# Side-chain changes in a minibinder against the archaeal nascent polypeptide-associated complex protein

Methionine, flexible and nonpolar, is the signature residue of this site on the archaeal nascent polypeptide-associated complex protein. It recurs through the N-terminal loops and helix, beside a β-sheet that presents valine, serine and threonine.

Target sequence: MFPGLGGMNPAQMKGMMKQLGIKSDELDAQKVTIELSNGKTIIFNNPQVTVVEMKNAKSYTISGEAIESEGHEGVSAEDIELVKAQTECSDEDARAALEESNGDIAEAIASLKKEE

Starting minibinder, 93 residues: SDEAKELLIAIAEFAIGMIDALTEEIEEQKGQDEEERKKQRKILKVADKIVRDVYYSLSQQDGDLPPEEAKKYQKKLLKVLNILIRIYRKLQQ

Backbone model:
Amino acid sequence: MFPGLGGMNPAQMKGMMKQLGIKSDELDAQKVTIELSNGKTIIFNNPQVTVVEMKNAKSYTISGEAIESEGHEGVSAEDIELVKAQTECSDEDARAALEESNGDIAEAIASLKKEE
Amino acid sequence: SDEAKELLIAIAEFAIGMIDALTEEIEEQKGQDEEERKKQRKILKVADKIVRDVYYSLSQQDGDLPPEEAKKYQKKLLKVLNILIRIYRKLQQ
Repeated sequence: MFPGLGGMNPAQMKGMMKQLGIKSDELDAQKVTIELSNGKTIIFNNPQVTVVEMKNAKSYTISGEAIESEGHEGVSAEDIELVKAQTECSDEDARAALEESNGDIAEAIASLKKEE
Repeated sequence: SDEAKELLIAIAEFAIGMIDALTEEIEEQKGQDEEERKKQRKILKVADKIVRDVYYSLSQQDGDLPPEEAKKYQKKLLKVLNILIRIYRKLQQ
């Protein structure tokens, strides 16, 4: 029960919203990625995602800690994904390796696989 | 249409009531995470202005609500409701 809503409990709240044509849900998201047109990427790990729907319209709200990728100039998202696919490392590890290798993908992969 | 306008007014009234209740609940819990409560209070203040402006505009609208105006108000209310539901769920924890 939520105090302060005139004694309205979650079931009553949901019923009133349904009568008004409003639906809501929480999404169990492990990751949300936003790829910006300028090439940067925003990543939310384990964010709270709420979706609210009215007839033919939806709104998603993402809340949580956002990580913005900043890379060495010349390091592309494609290069990062390729390094990750070969090494199963994080975005940050792949980016750092590519920056140390001046964008050389083979060198970056080799450096991350040093224990091989 | 008049039916679409009446529905949006009802949704705005619901949102206003929800904002008032959430504001009261946050003030009753003021012994907890004060930074979070300050943030929620600011959010509710902005939401309140948005919803009341929508409510006033709809209440002053003569005749049928044009479709583009209905889309505008629906979008605003949808965004506000999303925020309010998130605050509500957090206070239920």

In the starting design, binder helix 1 lay against target Met13, Met16, Met17 and Leu20, while helix 3 crossed the sheet at Thr50, Val52, Ser59 and Thr61. All structures and changes in binding described here came from computation, not experiment. Each trial mutated the best binder so far, called the parent, and was compared with it.

## Trial 1: A10V/N82Y/I85Q

Predicted binding was far weaker with A10V/N82Y/I85Q, and the variant could not be placed confidently. In the parent, Ala10 grazed target Leu20, Asn82 hydrogen-bonded to the sheet, and Ile85 rested on target Met17 and Val52. Crowding by tyrosine or burial of polar glutamine could have been responsible. The parent was kept.

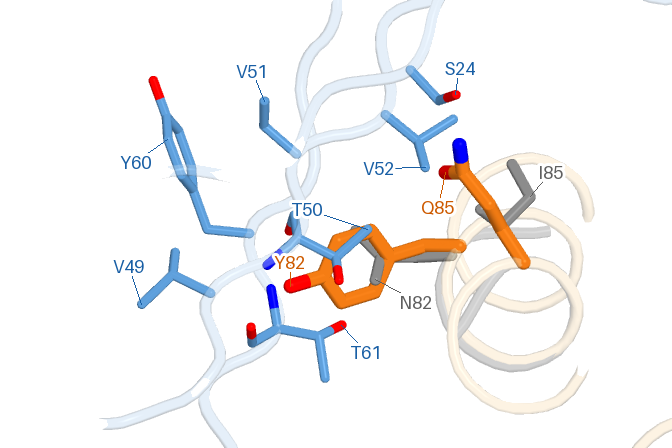
N82Y and I85Q overlaid on the parent's pose near target Thr50, Val52 and Thr61, with old side chains gray, new ones orange and target residues blue. Dashes in these pictures mark polar contacts in a single prediction; the text counts only contacts that most of the models share.

## Trial 2: R41L/L78A/Y88L

R41L/L78A/Y88L was predicted to be helpful and became the parent. Leu78 had spread across the target from Val52 to Ser59, whereas alanine only brushed it. Leu88 retained tyrosine's contact with target Met13 and exchanged Leu5 for Pro10. Position 41, on helix 2, stayed outside the interface. The binder shifted, bringing its Phe14 onto target Met8, so smaller side chains may have allowed better seating.

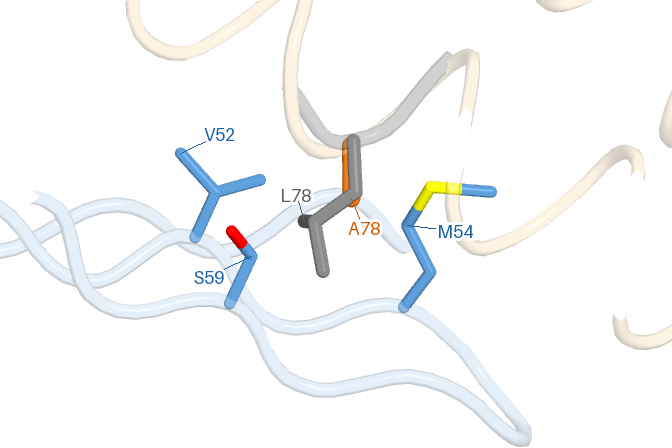
L78A near target Val52, Met54 and Ser59, with the old binder overlaid on the new pose.

## Trial 3: R86E

R86E was predicted to be harmless, offering no gain, and was not adopted. Glutamate preserved arginine's hydrogen bond to target Ser63 but lost its packing on Thr61. A hydroxyl can donate or accept hydrogen bonds, which may explain why either charge was tolerated.

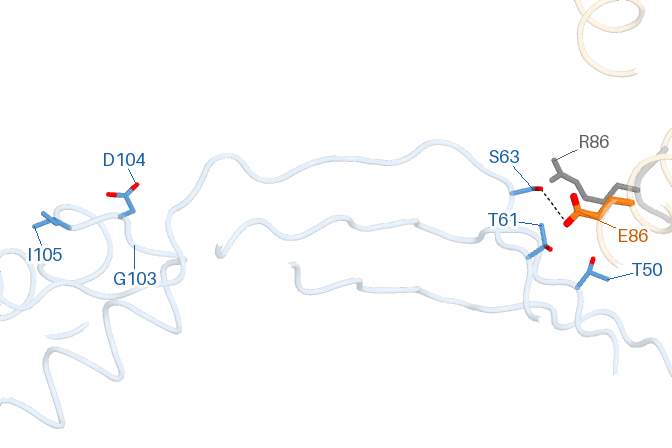
R86E near target Thr50, Thr61 and Ser63.

## Trial 4: L7H/A21S/K71Q

Computed binding went up with L7H/A21S/K71Q, and all three were carried forward. On helix 1, His7 kept leucine's packing against target Leu20 and added a hydrogen bond to its backbone. Ser21 bonded to the backbone of target Met8, which alanine had merely skimmed. Gln71 came lightly against target Asn56. The backbone bonds plausibly helped, although neither was tested alone.

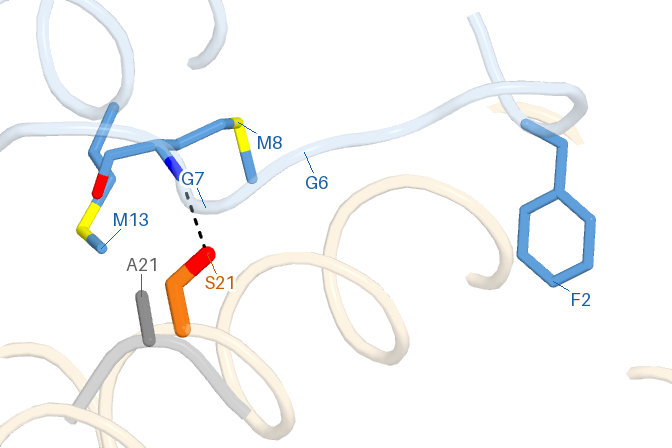
A21S beside target Gly7, Met8 and Met13.

## Trial 5: L88F

L88F was expected to reduce affinity and was rejected. Phenylalanine kept leucine's contacts with target Pro10 and Met13 and also reached Met8. However, binder Phe14 lost target Met8 and Ile22, and the Ser21 backbone bond disappeared. The ring apparently disturbed how helix 1 met the target.

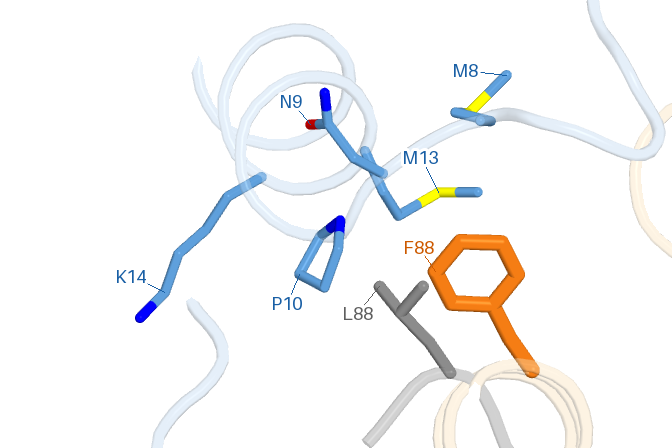
L88F among target Met8, Pro10 and Met13.

## Trial 6: K79R/N82T/R89N

K79R/N82T/R89N gave weaker predicted binding, leaving the parent in place. Thr82 still hydrogen-bonded to target Thr61 but lacked asparagine's bonds to the backbone of Thr50 and Ser59. Asn89 reduced a salt bridge with target Glu26 to a hydrogen bond. Either loss could have mattered, while Arg79, like lysine, hardly reached target Ser59.

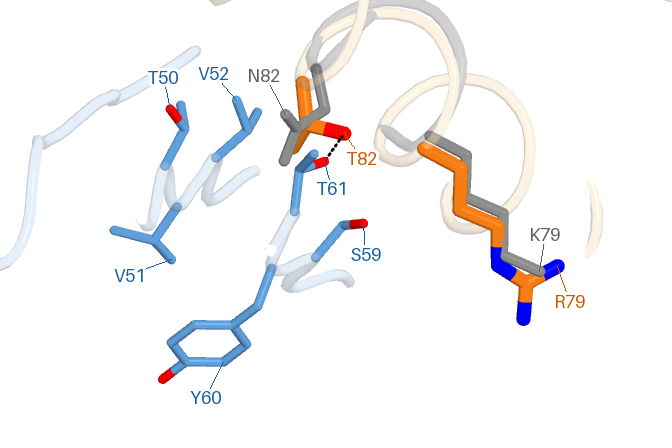
N82T and K79R near target Thr50, Ser59 and Thr61.

## Trial 7: N82W

N82W was predicted to be harmful and was discarded. Tryptophan lay on target Thr50 and Thr61 without any of asparagine's hydrogen bonds, and binder Arg86 lost its bond to target Ser63. A bulky ring seemed a poor substitute for a compact polar group against these strands.

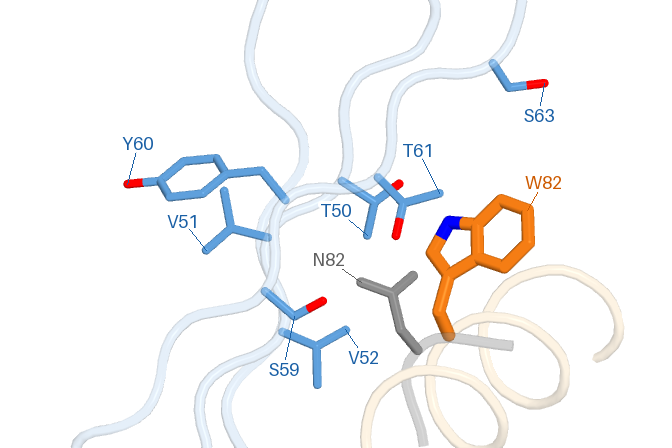
W82 of the N82W variant over target Thr50, Val52 and Thr61.

## Trial 8: N82S/I83K/R86S

N82S/I83K/R86S was expected to enhance affinity and became the parent. Ser82 replaced asparagine's bonds with its own to target Ser59 and Thr61. The backbone at binder positions 82 and 83 now also bonded to Thr61, although Ile83 had made no lasting contact. Ser86 exchanged arginine's bonds to target Thr50 and Ser63 for bonds to Gln48. Together, the short side chains probably let helix 3 approach the sheet more closely.

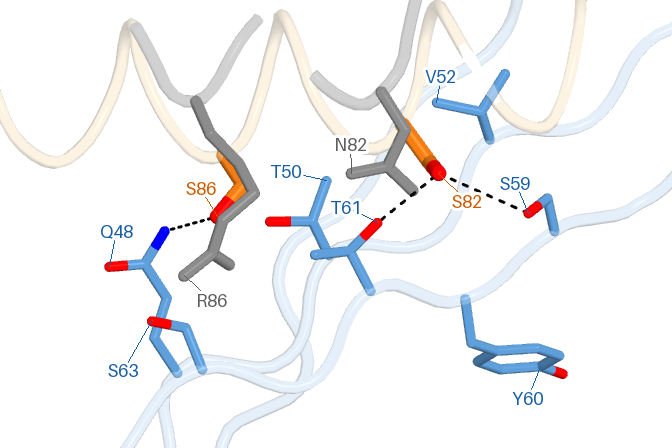
N82S and R86S facing target Gln48, Ser59 and Thr61.

## Trial 9: I85V

With I85V, predicted binding was stronger, and the mutation was retained. Valine kept isoleucine's contacts with target Met17, Ser24 and Thr50 and added Val52, while binder Leu22 regained target Met13. Removing one methylene apparently improved the fit where the target's helix meets its sheet.

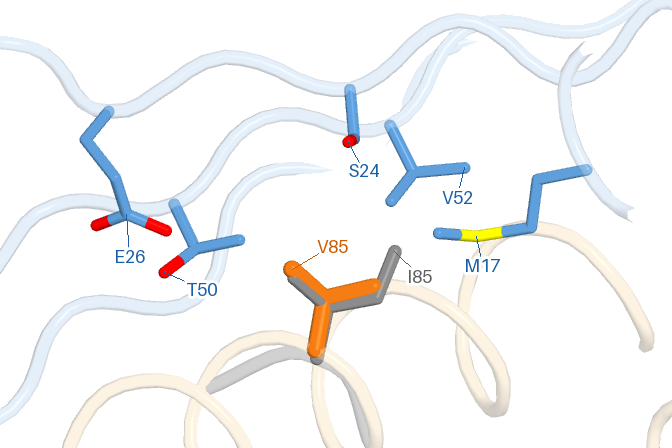
I85V among target Met17, Ser24, Thr50 and Val52.

## Trial 10: D48F/Q74A/K79Q

Computed binding was essentially unchanged by D48F/Q74A/K79Q, and the parent stood. Ala74 reduced glutamine's packing on target Met54 to a glancing touch, suggesting that this contact was dispensable. Position 79 remained marginal to target Ser59, and position 48, on helix 2, stayed clear of the target.

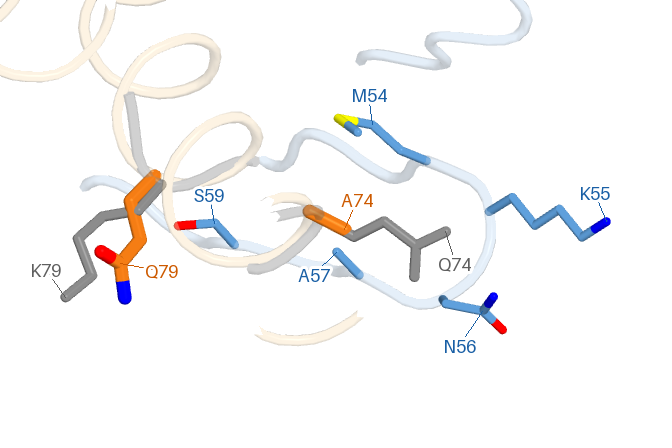
Q74A and K79Q near target Met54, Ala57 and Ser59.

## Trial 11: D20A/Q74A/L88F

D20A/Q74A/L88F lowered computed binding and was set aside. Position 20 made no lasting contact, and Ala74 again loosened the hold on target Met54. Phe88 traded target Phe2 for Leu5 and Asn9, while binder Phe14 lost target Met8 and Met13 and Ser21 lost its backbone bond. The resemblance to trial 5 made L88F the likeliest cause.

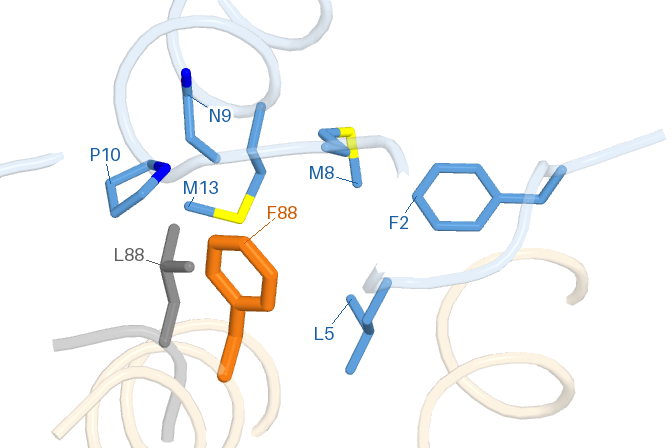
L88F near target Phe2, Leu5, Pro10 and Met13.

## Trial 12: E25K/Q74W/S82N

E25K/Q74W/S82N was predicted to be harmful and went no further. Lys25 lost glutamate's packing on target Phe2, while Trp74 extended from target Met54 to Lys55 and Asn56. Asn82 recovered its original bonds, but the binder backbone at 82 and 83 no longer bonded to target Thr61. Asparagine may have held the helix farther out, though its effect was not isolated.

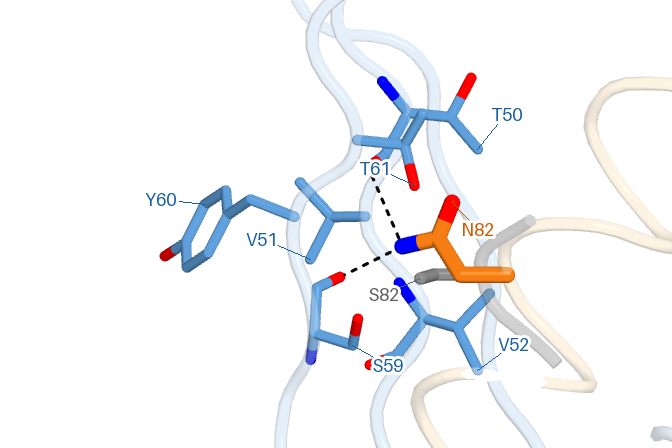
S82N facing target Thr50, Ser59 and Thr61.

## Trial 13: A78L/L88W/L91Y

A78L/L88W/L91Y was expected to reduce affinity sharply, so the parent remained. Where alanine had rested on target Ala57, Leu78 again spread from Val52 to Ser59. Trp88 and Tyr91 both lost the leucines' packing on target Phe2, and binder Phe14 and Ser21 let go of target Met8. Added bulk along helix 3 probably spoiled the fit at the target's N-terminus.

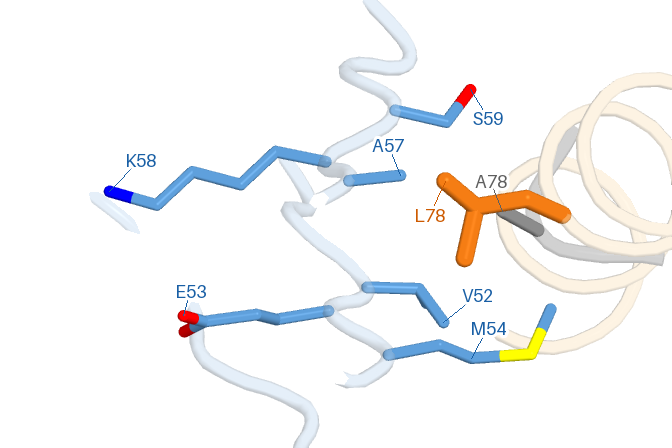
A78L beside target Val52, Met54, Ala57 and Ser59.

## Trial 14: Q61I

Q61I was predicted to be harmless but no improvement, and was not kept. Neither glutamine nor isoleucine at this binder loop position made steady contact with the target, consistent with the neutral result.

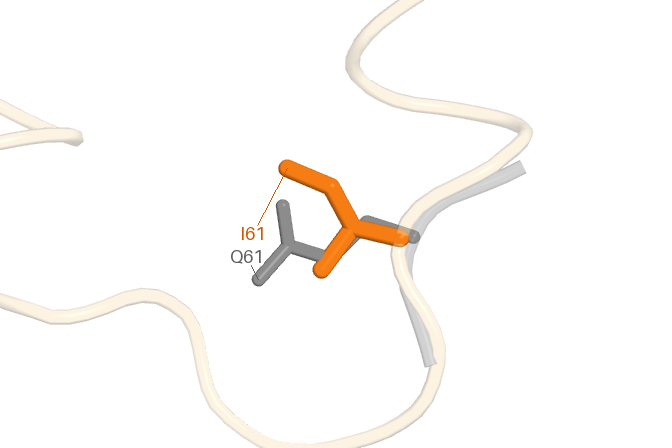
Q61I, with no target residue near enough to be drawn.

## Trial 15: E24W/L81A/Q92H

Predicted binding was weaker for E24W/L81A/Q92H, which was rejected. Ala81 kept target Val52 but could not reach Ile22 as leucine had, perhaps leaving a hydrophobic gap. Trp24 gained a contact with target Leu5 that glutamate had lacked, and His92 packed on target Pro10 as glutamine had.

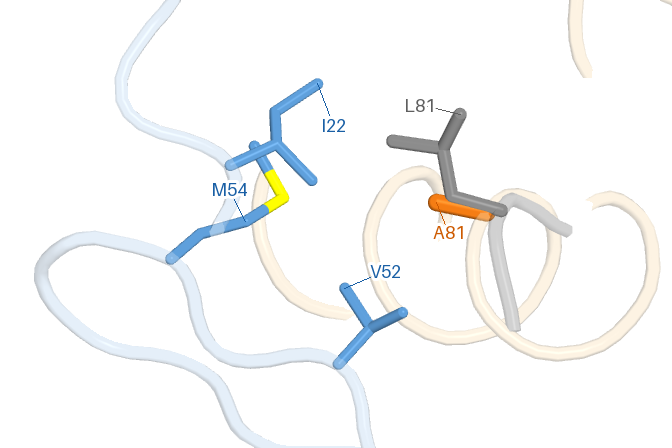
L81A near target Ile22, Val52 and Met54.

## Trial 16: I11V/E24F/E25N

I11V/E24F/E25N left computed binding about level and was not carried forward. Val11 kept target Ile22 but exchanged Leu20 for Met54. Phe24 newly reached target Pro3, and Asn25 stayed on target Phe2 while bonding to the backbone of Met1. Binder Gln74 and Leu77 lost target Met54, so gains and losses may have cancelled.

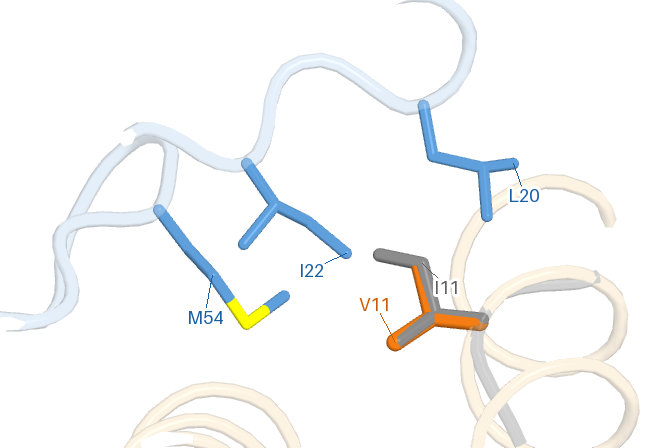
I11V among target Leu20, Ile22 and Met54.

## Trial 17: F14M/L77R/K83R

Computed binding went down steeply with F14M/L77R/K83R, which yielded no reliable complex and was dropped. In the parent, Phe14 nestled among target Met8, Met13, Met16, Met17, Leu20 and Ile22, Leu77 lay on target Met54, and Lys83 bonded to target Thr61 through its backbone. Losing the ring and placing a charge beside Met54 were both plausible causes.

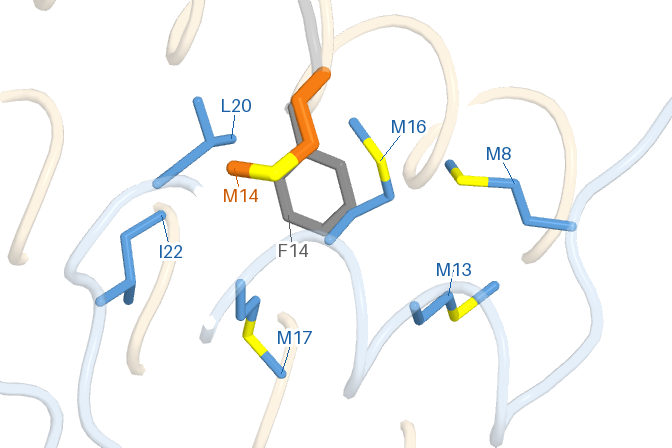
F14M overlaid on the parent's pose among target Met8, Met13, Met16, Met17, Leu20 and Ile22.

## Trial 18: S86E

S86E was expected to reduce affinity and was not adopted. Glutamate bonded to target Ser63 instead of Gln48, and the bonds from the binder backbone at 82 and 83 to target Thr61 were lost. It had been a neutral replacement for arginine in trial 3, so both long side chains may have prevented the close approach that serine allowed.

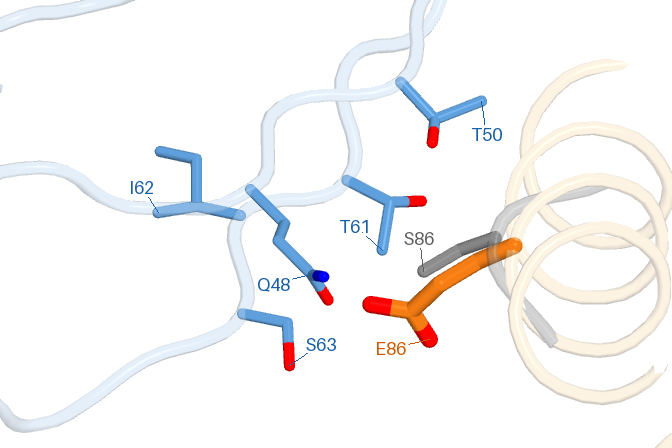
S86E near target Gln48, Thr61 and Ser63.

## The resulting design

The best design came from trial 9 and carried L7H/A21S/R41L/K71Q/L78A/N82S/I83K/I85V/R86S/Y88L. Its predicted binding was far stronger than that of the starting design, and its interface was modelled with confidence.

Final sequence: SDEAKEHLIAIAEFAIGMIDSLTEEIEEQKGQDEEERKKQLKILKVADKIVRDVYYSLSQQDGDLPPEEAQKYQKKLAKVLSKLVSILRKLQQ

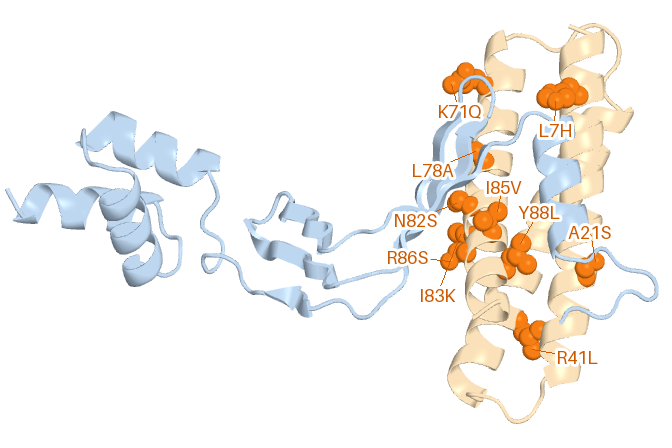
The final complex, with the target pale blue, the binder pale orange and side chains that differ from the start as orange spheres.

## What the target asks of a binder

The predictions favored a hydrophobic center, with binder Phe14 among the target's methionines, Leu81 on target Ile22 and Val52, and compact Val85 between the target's helix and sheet. Leucines at binder positions 88 and 91 suited target Phe2. Around this center, the favored designs bonded to exposed target backbone through His7 and Ser21, and reached target Glu26 with Arg89.

Against the sheet they favored small side chains: alanine at binder position 78, and serines at 82 and 86 to hydrogen-bond with target Ser59, Thr61 and Gln48. Many of these preferences were inferred from combined mutations; single mutations directly supported Val85, Ser86 and Leu88.

The predictions argued against aromatic rings at binder positions 82 and 88, a long side chain at 86 once the helix sat close, and, less certainly, shrinking 81 or replacing Phe14. Positions 48, 61, 74 and 79 appeared more tolerant. Overall, the favored binder filled the methionine-rich surface and kept a low, polar face toward the sheet's hydroxyl groups.